User: The target is a bacterial HicB-like antitoxin domain-containing protein.

Target sequence: MHNEFTAIIEKDGEWFIAHCPEVPGANGQGKTIAECKSSLAEAISLILADRRQDALRGLPEDAIRETVSIS

Starting binder sequence: SMSPAATIFLFQAKVVQQMGREGKEPIPGTFDEDIARKVLVKDPELLEALKKVPFSPKLKEIFERVFRAAEEERRRRLQ

In silico complex, binder last:
């Protein structure tokens, strides 16, 4: 199962603009809702990748890395 | 070649890097004009590329403020 994120979308003239409450700093825009969501998804992906890289920095070599799925 | 979408993506990546350097946490639904200015002062080629990107009216107004601020700061540093 893939993560789902909230898109808060509003009109701005002929455009749509969006942000994601769960991922501060993620913003998107587009002339259609689909384009706006795609733009936002790219921003979310970038921010989360950066946060993951930051969080993994400096871990002890003997630390155990595992994954946890939330249902 | 730098499409508008690719230009925005590159800018967002640099903003994320700059926020990390400053230990800043973004606030949902806001735009950090100070961070954006700092990014563009360091990258005038990206600044010029962003001027060519079509933005929504609200974002266009914000970016125009940021462009002026970045260009003013850059001129001051070159004097």
């Amino acid at each position: 199962m893939h993560n789902e994120f909230t898109a808060i979308i509003e009109k701005d003239g002929e455009w749509f603009i969006a942000h994601c409450p769960e991922v501060p700093g993620a913003n998107g825009q587009g002339k259609t809702i689909a384009e706006c969501k795609s733009s936002l998804a790219e921003a979310i992906s970038l921010i989360l990748a950066d946060r993951r890289q930051d969080a993994l920095r400096g871990l002890p070599e003997d630390a155990i890395r595992e994954t946890v799925s939330i249902s | 070649s730098m499409s508008p979408a690719a230009t925005i993506f590159l800018f967002q990546a640099k903003v994320v890097q700059q926020m990390g350097r400053e230990g800043k946490e973004p606030i949902p639904g806001t735009f950090d004009e100070d961070i954006a200015r700092k990014v563009l002062v360091k990258d005038p080629e990206l600044l010029e590329a962003l001027k060519k990107v079509p933005f929504s009216p609200k974002l266009k107004e914000i970016f125009e403020r940021v462009f002026r601020a970045a260009e003013e700061e850059r001129r001051r540093r070159l004097q």

The structures and binding effects here are model predictions, so experiments might show something different.

How is binding affected by A13Q+P26I+F55Q+K58S? Binder Ala13 meets target Leu46, Pro26 meets target Pro24 and Gly25, Phe55 grazes target Trp15 and Gln29, and Lys58 forms a salt bridge with target Glu10.

Reply: Negatively, the predictions say, so the start remains the baseline. The variant cannot be placed reliably, though losing the charge pair may contribute.

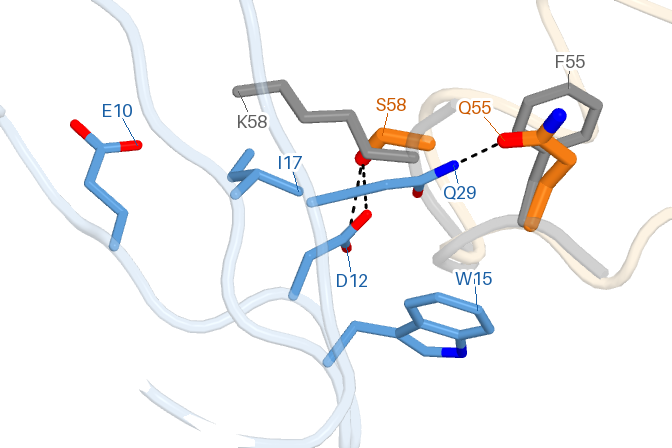
K58S and F55Q near target Glu10, Trp15 and Gln29, with old side chains gray, new ones orange and target residues blue. In every panel, a dashed line is a polar contact in that particular model; the text goes by what most predictions agree on, which may be fewer bonds.

User: Any binding penalty from Q12I+P54N+P57I? Gln12, in the binder's first helix, hydrogen-bonds to the backbone of target Asn27, and both prolines rest against target Trp15.

Reply: Yes, a large predicted penalty. No dependable pose emerges, but isoleucine's side chain cannot make that hydrogen bond, which may matter.

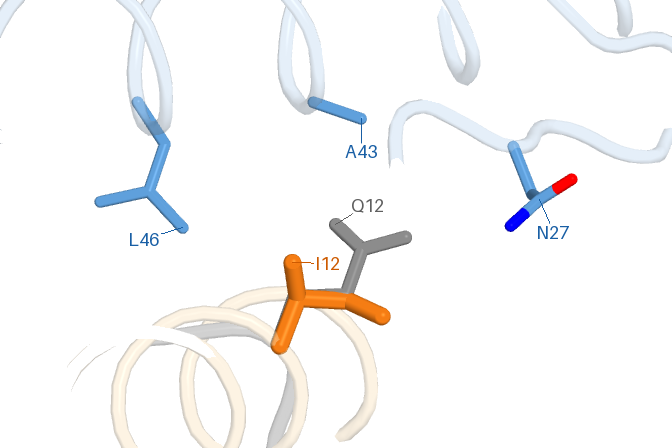
Q12I overlaid on the baseline's pose, near target Asn27, Ala43 and Leu46.

User: Would F9A+V16L+G29S be a stronger or weaker candidate? In the binder's first helix, Phe9 contacts target Glu42 and Leu46, and Val16 target Ile47 and Asp50. Binder loop residue Gly29 brushes target His19.

Reply: Stronger, by prediction, and it becomes the baseline. Ala9 keeps both partners and adds target Ala43, Leu16 meets target Gly25 and Ile47, and Ser29 settles against His19. A small residue at 9 may seat the two helices better, though no edit is tested alone.

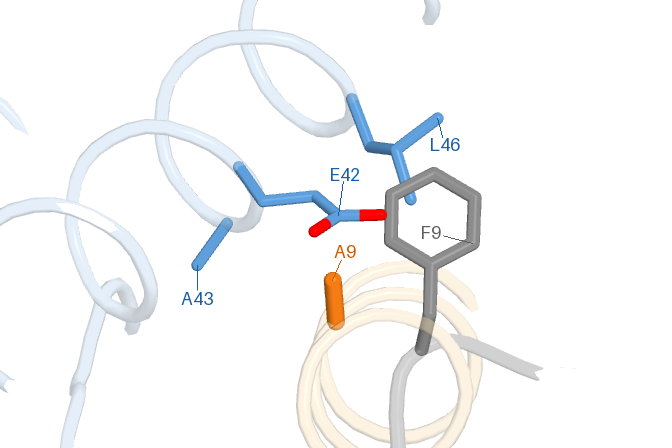
F9A beside target Glu42, Ala43 and Leu46.

User: Is A5L+P28A+F55I+S56A predicted to be the better binder? Binder Ala5 touches target Ser39. In the binder's loops, Pro28 and Phe55 make only glancing contact, while Ser56 hydrogen-bonds to target Asp12.

Reply: No, predicted far worse, with no trustworthy placement. Losing the serine hydroxyl that serves Asp12 is one possible cause.

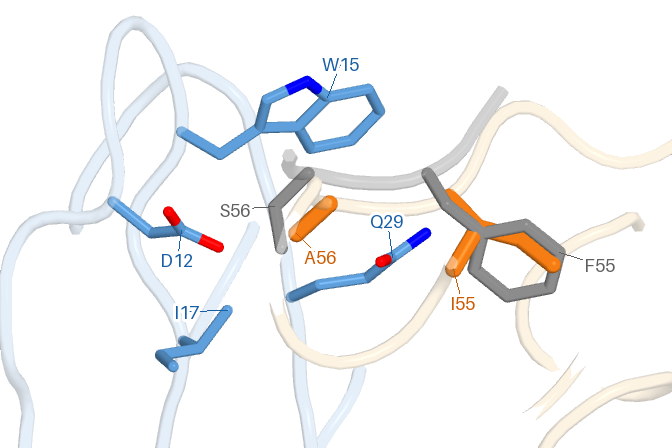
S56A and F55I near target Asp12, Trp15 and Gln29.

User: Does I8F+I27V reduce the binder's hold? Its first-helix Ile8 leans on target Gln29, and its loop Ile27 skims target Pro24.

Reply: No, the modelled hold becomes much firmer, making this the baseline. Phe8 spans target Asn27, Gly28 and Gln29, while Val27 hardly engages. The flat ring probably suits the strand surface left open by glycine.

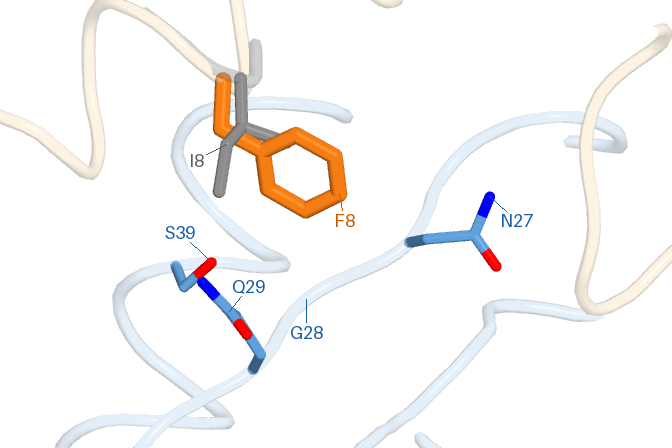
I8F beside target Asn27, Gly28 and Gln29.

User: How is binding affected by A9V+Q12W+Q17F? These first-helix positions contact target Glu42 and Ala43, Asn27, and Asp50, respectively.

Reply: Very negatively, in the predictions. The pose is uncertain, but extra bulk at 9 and 12 could crowd the interface.

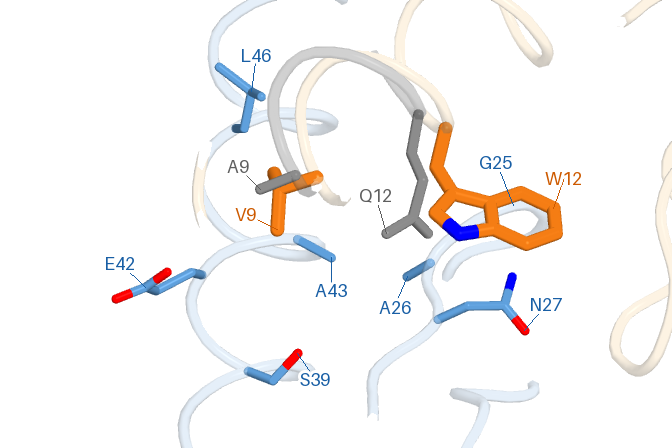
A9V and Q12W near target Asn27, Glu42 and Ala43.

User: Any penalty from A9I+L16G+S29T+F55L? The old residues' target partners include Ala43, Ile47, His19 and Gln29, respectively.

Reply: Yes, a heavy computed penalty. Ile9 adds target Ser39, but the other edited positions lose most or all contact, and binder Gln12 loses its bond to the target backbone. Isoleucine may wedge the helices apart, and glycine may destabilize the binder's helix.

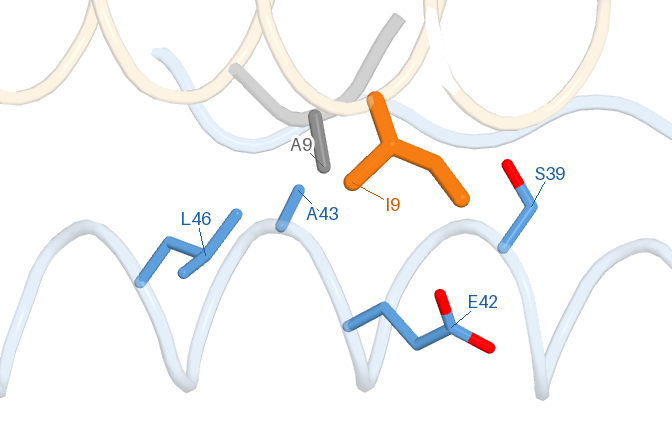
A9I beside target Ser39, Glu42 and Ala43.

User: Would F8I+V27K+P28N+S56P be stronger or weaker? Binder Phe8 covers the target strand, Val27 and Pro28 make faint contact, and Ser56 bonds to target Asp12.

Reply: Weaker, as modelled. Ile8 retains only target Gln29, Pro56 loses the serine's hydrogen bonds, and binder Lys58 parts from target Glu10. These losses probably outweigh Asn28's closer contact with target His19.

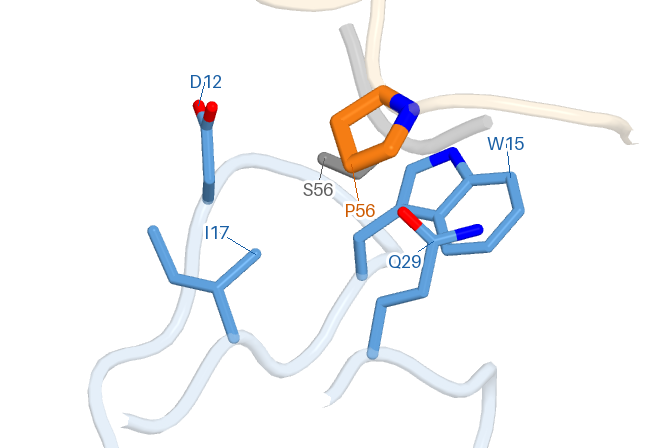
S56P near target Asp12, Trp15 and Gln29.

User: Is A6R+Q12S+V27H+P57N predicted to bind better? Binder Ala6 and Val27 graze target Glu42 and Gly25, Gln12 bonds to target Asn27, and Pro57, in the fourth helix, lies against target Asp12 and Trp15.

Reply: No, predicted much worse. Arg6 gains a salt bridge to Glu42, but binder Lys58 loses its own. Ser12 seems too short to bond with Asn27, a plausible contributor.

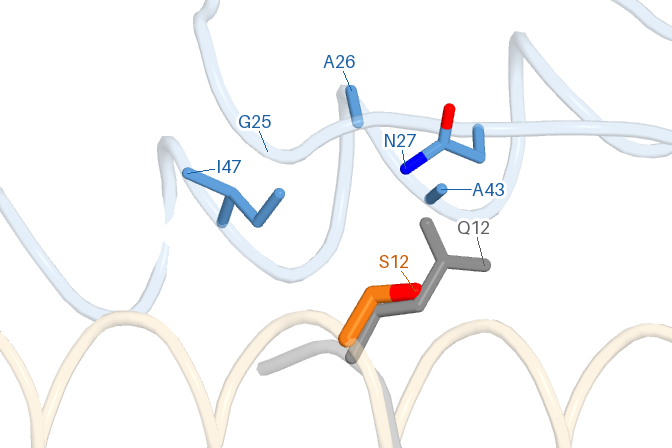
Q12S near target Gly25, Asn27 and Ile47.

User: Does A13L+L16V+G20R+S29G loosen the hold? Along the binder's first helix, Ala13 only brushes the target helix, Leu16 meets target Gly25 and Ile47, and Gly20 has no consistent partner. Binder Ser29 touches target His19.

Reply: No, the predicted hold tightens, and this becomes the baseline. Leu13 nestles against target Leu46 and Asp50, Val16 keeps Ile47, and Arg20 forms salt bridges with target Asp50 and Asp54. Fuller packing and a positive charge at this acidic patch are likely reasons, though their shares are unknown.

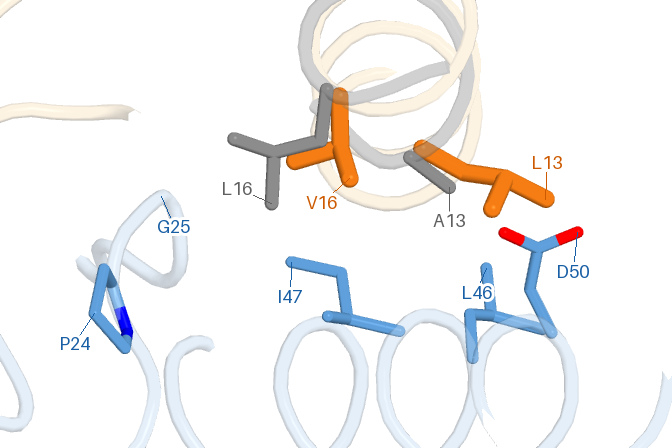
L16V and A13L beside target Leu46, Ile47 and Asp50.

User: How is binding affected by Q12N+L13V? Binder Gln12 now bonds to both backbone and side chain of target Asn27, and Leu13 meets target Leu46 and Asp50.

Reply: It isn't, really, in the predictions, so the baseline stays. Asn12 keeps the side-chain bond, and Val13 keeps its neighbors while adding target Ile47. Both seem adequate substitutes.

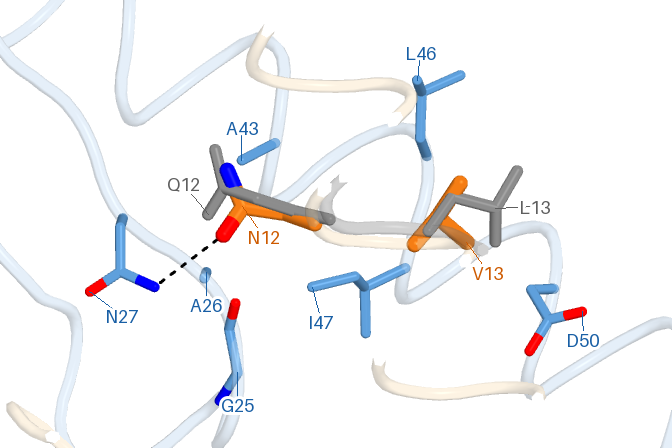
Q12N and L13V near target Asn27, Leu46 and Ile47.

User: Any penalty from F8L+Q12D? Binder Phe8 lies across target Asn27 to Gln29, next to Gln12's hydrogen bonds.

Reply: None predicted, and no bonus either. Asp12 preserves the bonds to Asn27, while Leu8 only skims the strand. The contacts don't explain why losing the ring costs so little here.

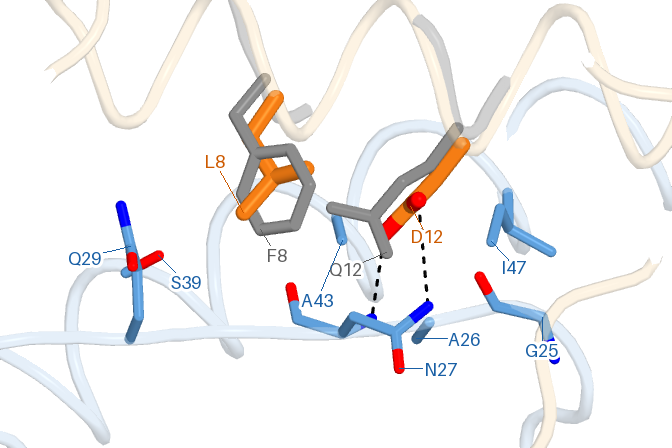
Q12D and F8L near target Asn27, Gln29 and Ser39.

User: Would Q12H+G29S be stronger or weaker? Binder Gln12 engages target Asn27, and Gly29 lightly touches target His19 and Asn27.

Reply: Neither; it is predicted to be equivalent. Ser29 rests on His19, and His12 still hydrogen-bonds to Asn27, which appears to be enough.

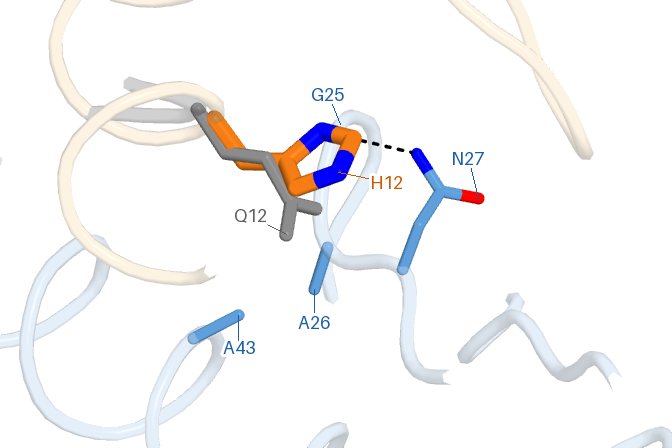
Q12H beside target Gly25, Asn27 and Ala43.

User: Is R20K+F31A predicted to be the better binder? Binder Arg20 pairs with target Asp50 and Asp54, and loop residue Phe31 contacts target Asn27.

Reply: No, predicted comparable. Lys20 keeps the Asp54 bridge and Ala31 has no lasting contact, suggesting that lysine suffices and this ring is dispensable.

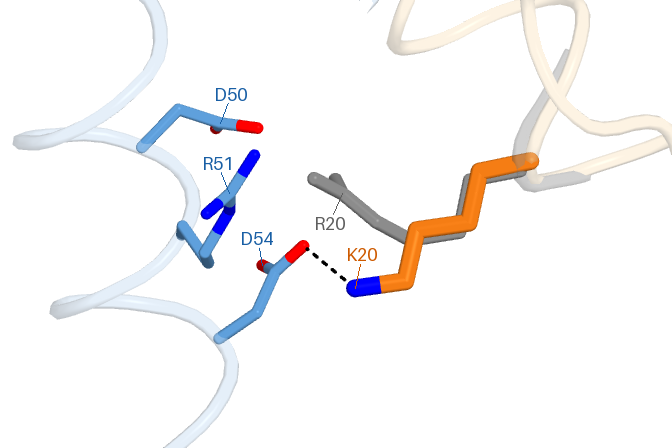
R20K near target Asp50, Arg51 and Asp54.

User: Does P54Y+P57N reduce the hold? Both binder prolines touch target Trp15, and Pro54's backbone bonds to target Gln29.

Reply: No, the computed hold is about the same. Tyr54 preserves both contacts, and Asn57 makes a backbone hydrogen bond with target Asp12, perhaps offsetting its lost packing.

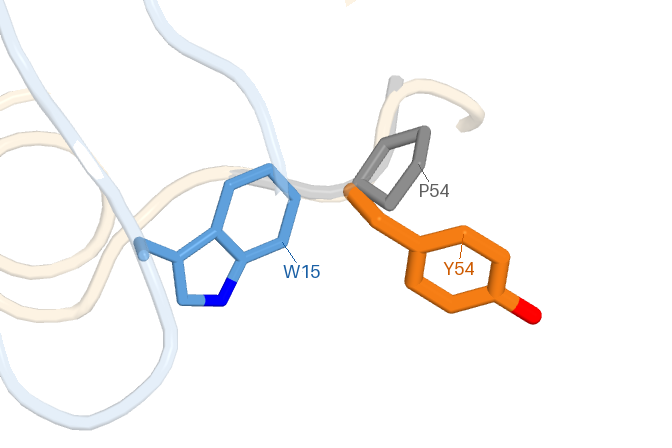
P54Y beside target Trp15.

User: How is binding affected by A9S+L10F+L13G+F55L? Binder Ala9 and Leu13 sit against the target helix, Leu10 grazes target Leu46, and Phe55 meets target Gln29.

Reply: Negatively, as modelled. Ser9 loses target Ala43, Phe10 adds nothing, and Gly13 and Leu55 keep only faint contacts. Thinner packing and a more flexible helix are plausible causes.

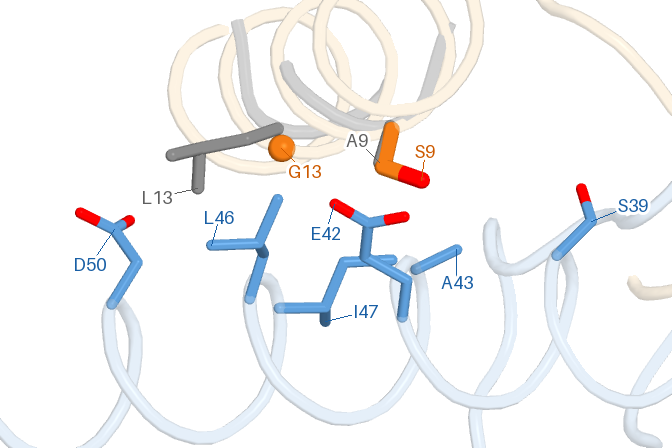
A9S and L13G near target Glu42, Ala43 and Leu46.

User: Any penalty from A6S+Q17F? In the binder's first helix, Ala6 brushes target Glu42 and Gln17 hydrogen-bonds to target Asp50.

Reply: None expected, nor any bonus. Ser6 bonds to Glu42, while Phe17 scarcely reaches Asp50. The changes may cancel, or neither bond may matter much.

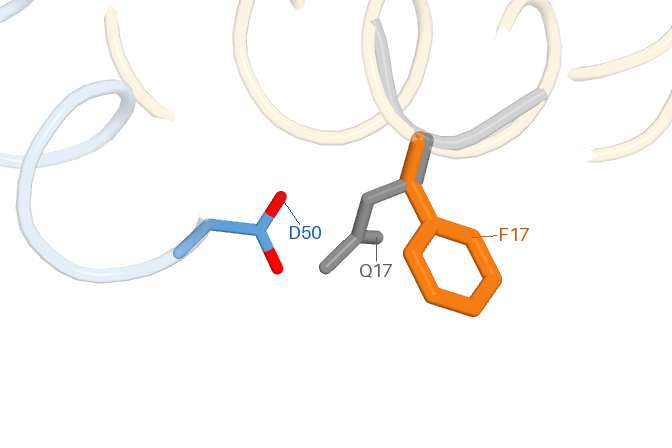
Q17F beside target Asp50.

User: Which design ranks best overall?

Reply: The one carrying I8F+F9A+A13L+G20R+I27V, predicted to bind far better than the start. Binder positions 16 and 29 are back to their starting residues.

Final sequence: SMSPAATFALFQLKVVQQMRREGKEPVPGTFDEDIARKVLVKDPELLEALKKVPFSPKLKEIFERVFRAAEEERRRRLQ

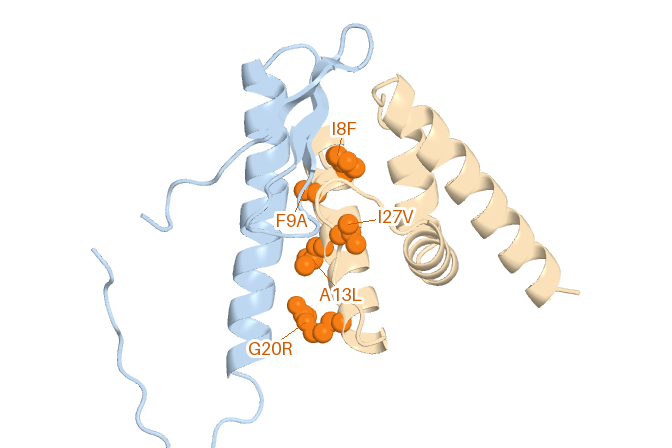
The final complex, with the target pale blue, the binder pale orange and side chains that differ from the start as orange spheres.

User: What does this target want from a binder?

Reply: The predictions favor a first helix with phenylalanine at 8 over the target strand, small alanine at 9, and aliphatic side chains at 13 and 16 against target Leu46 and Ile47. Leucine at 8 also passes in one variant. Position 12 suits a polar residue that reaches target Asn27, whether glutamine, asparagine, aspartate or histidine, and 20 suits a positive charge near target Asp54. They also favor keeping binder Phe55, Ser56 and Lys58 against target Gln29, Asp12 and Glu10, respectively.

Because every variant combines edits, these preferences are inferences. The predictions argue against bulk at 9, hydrophobic or very short residues at 12, glycine at 13 or 16, and removing the hydroxyl at 56 or the charge at 58.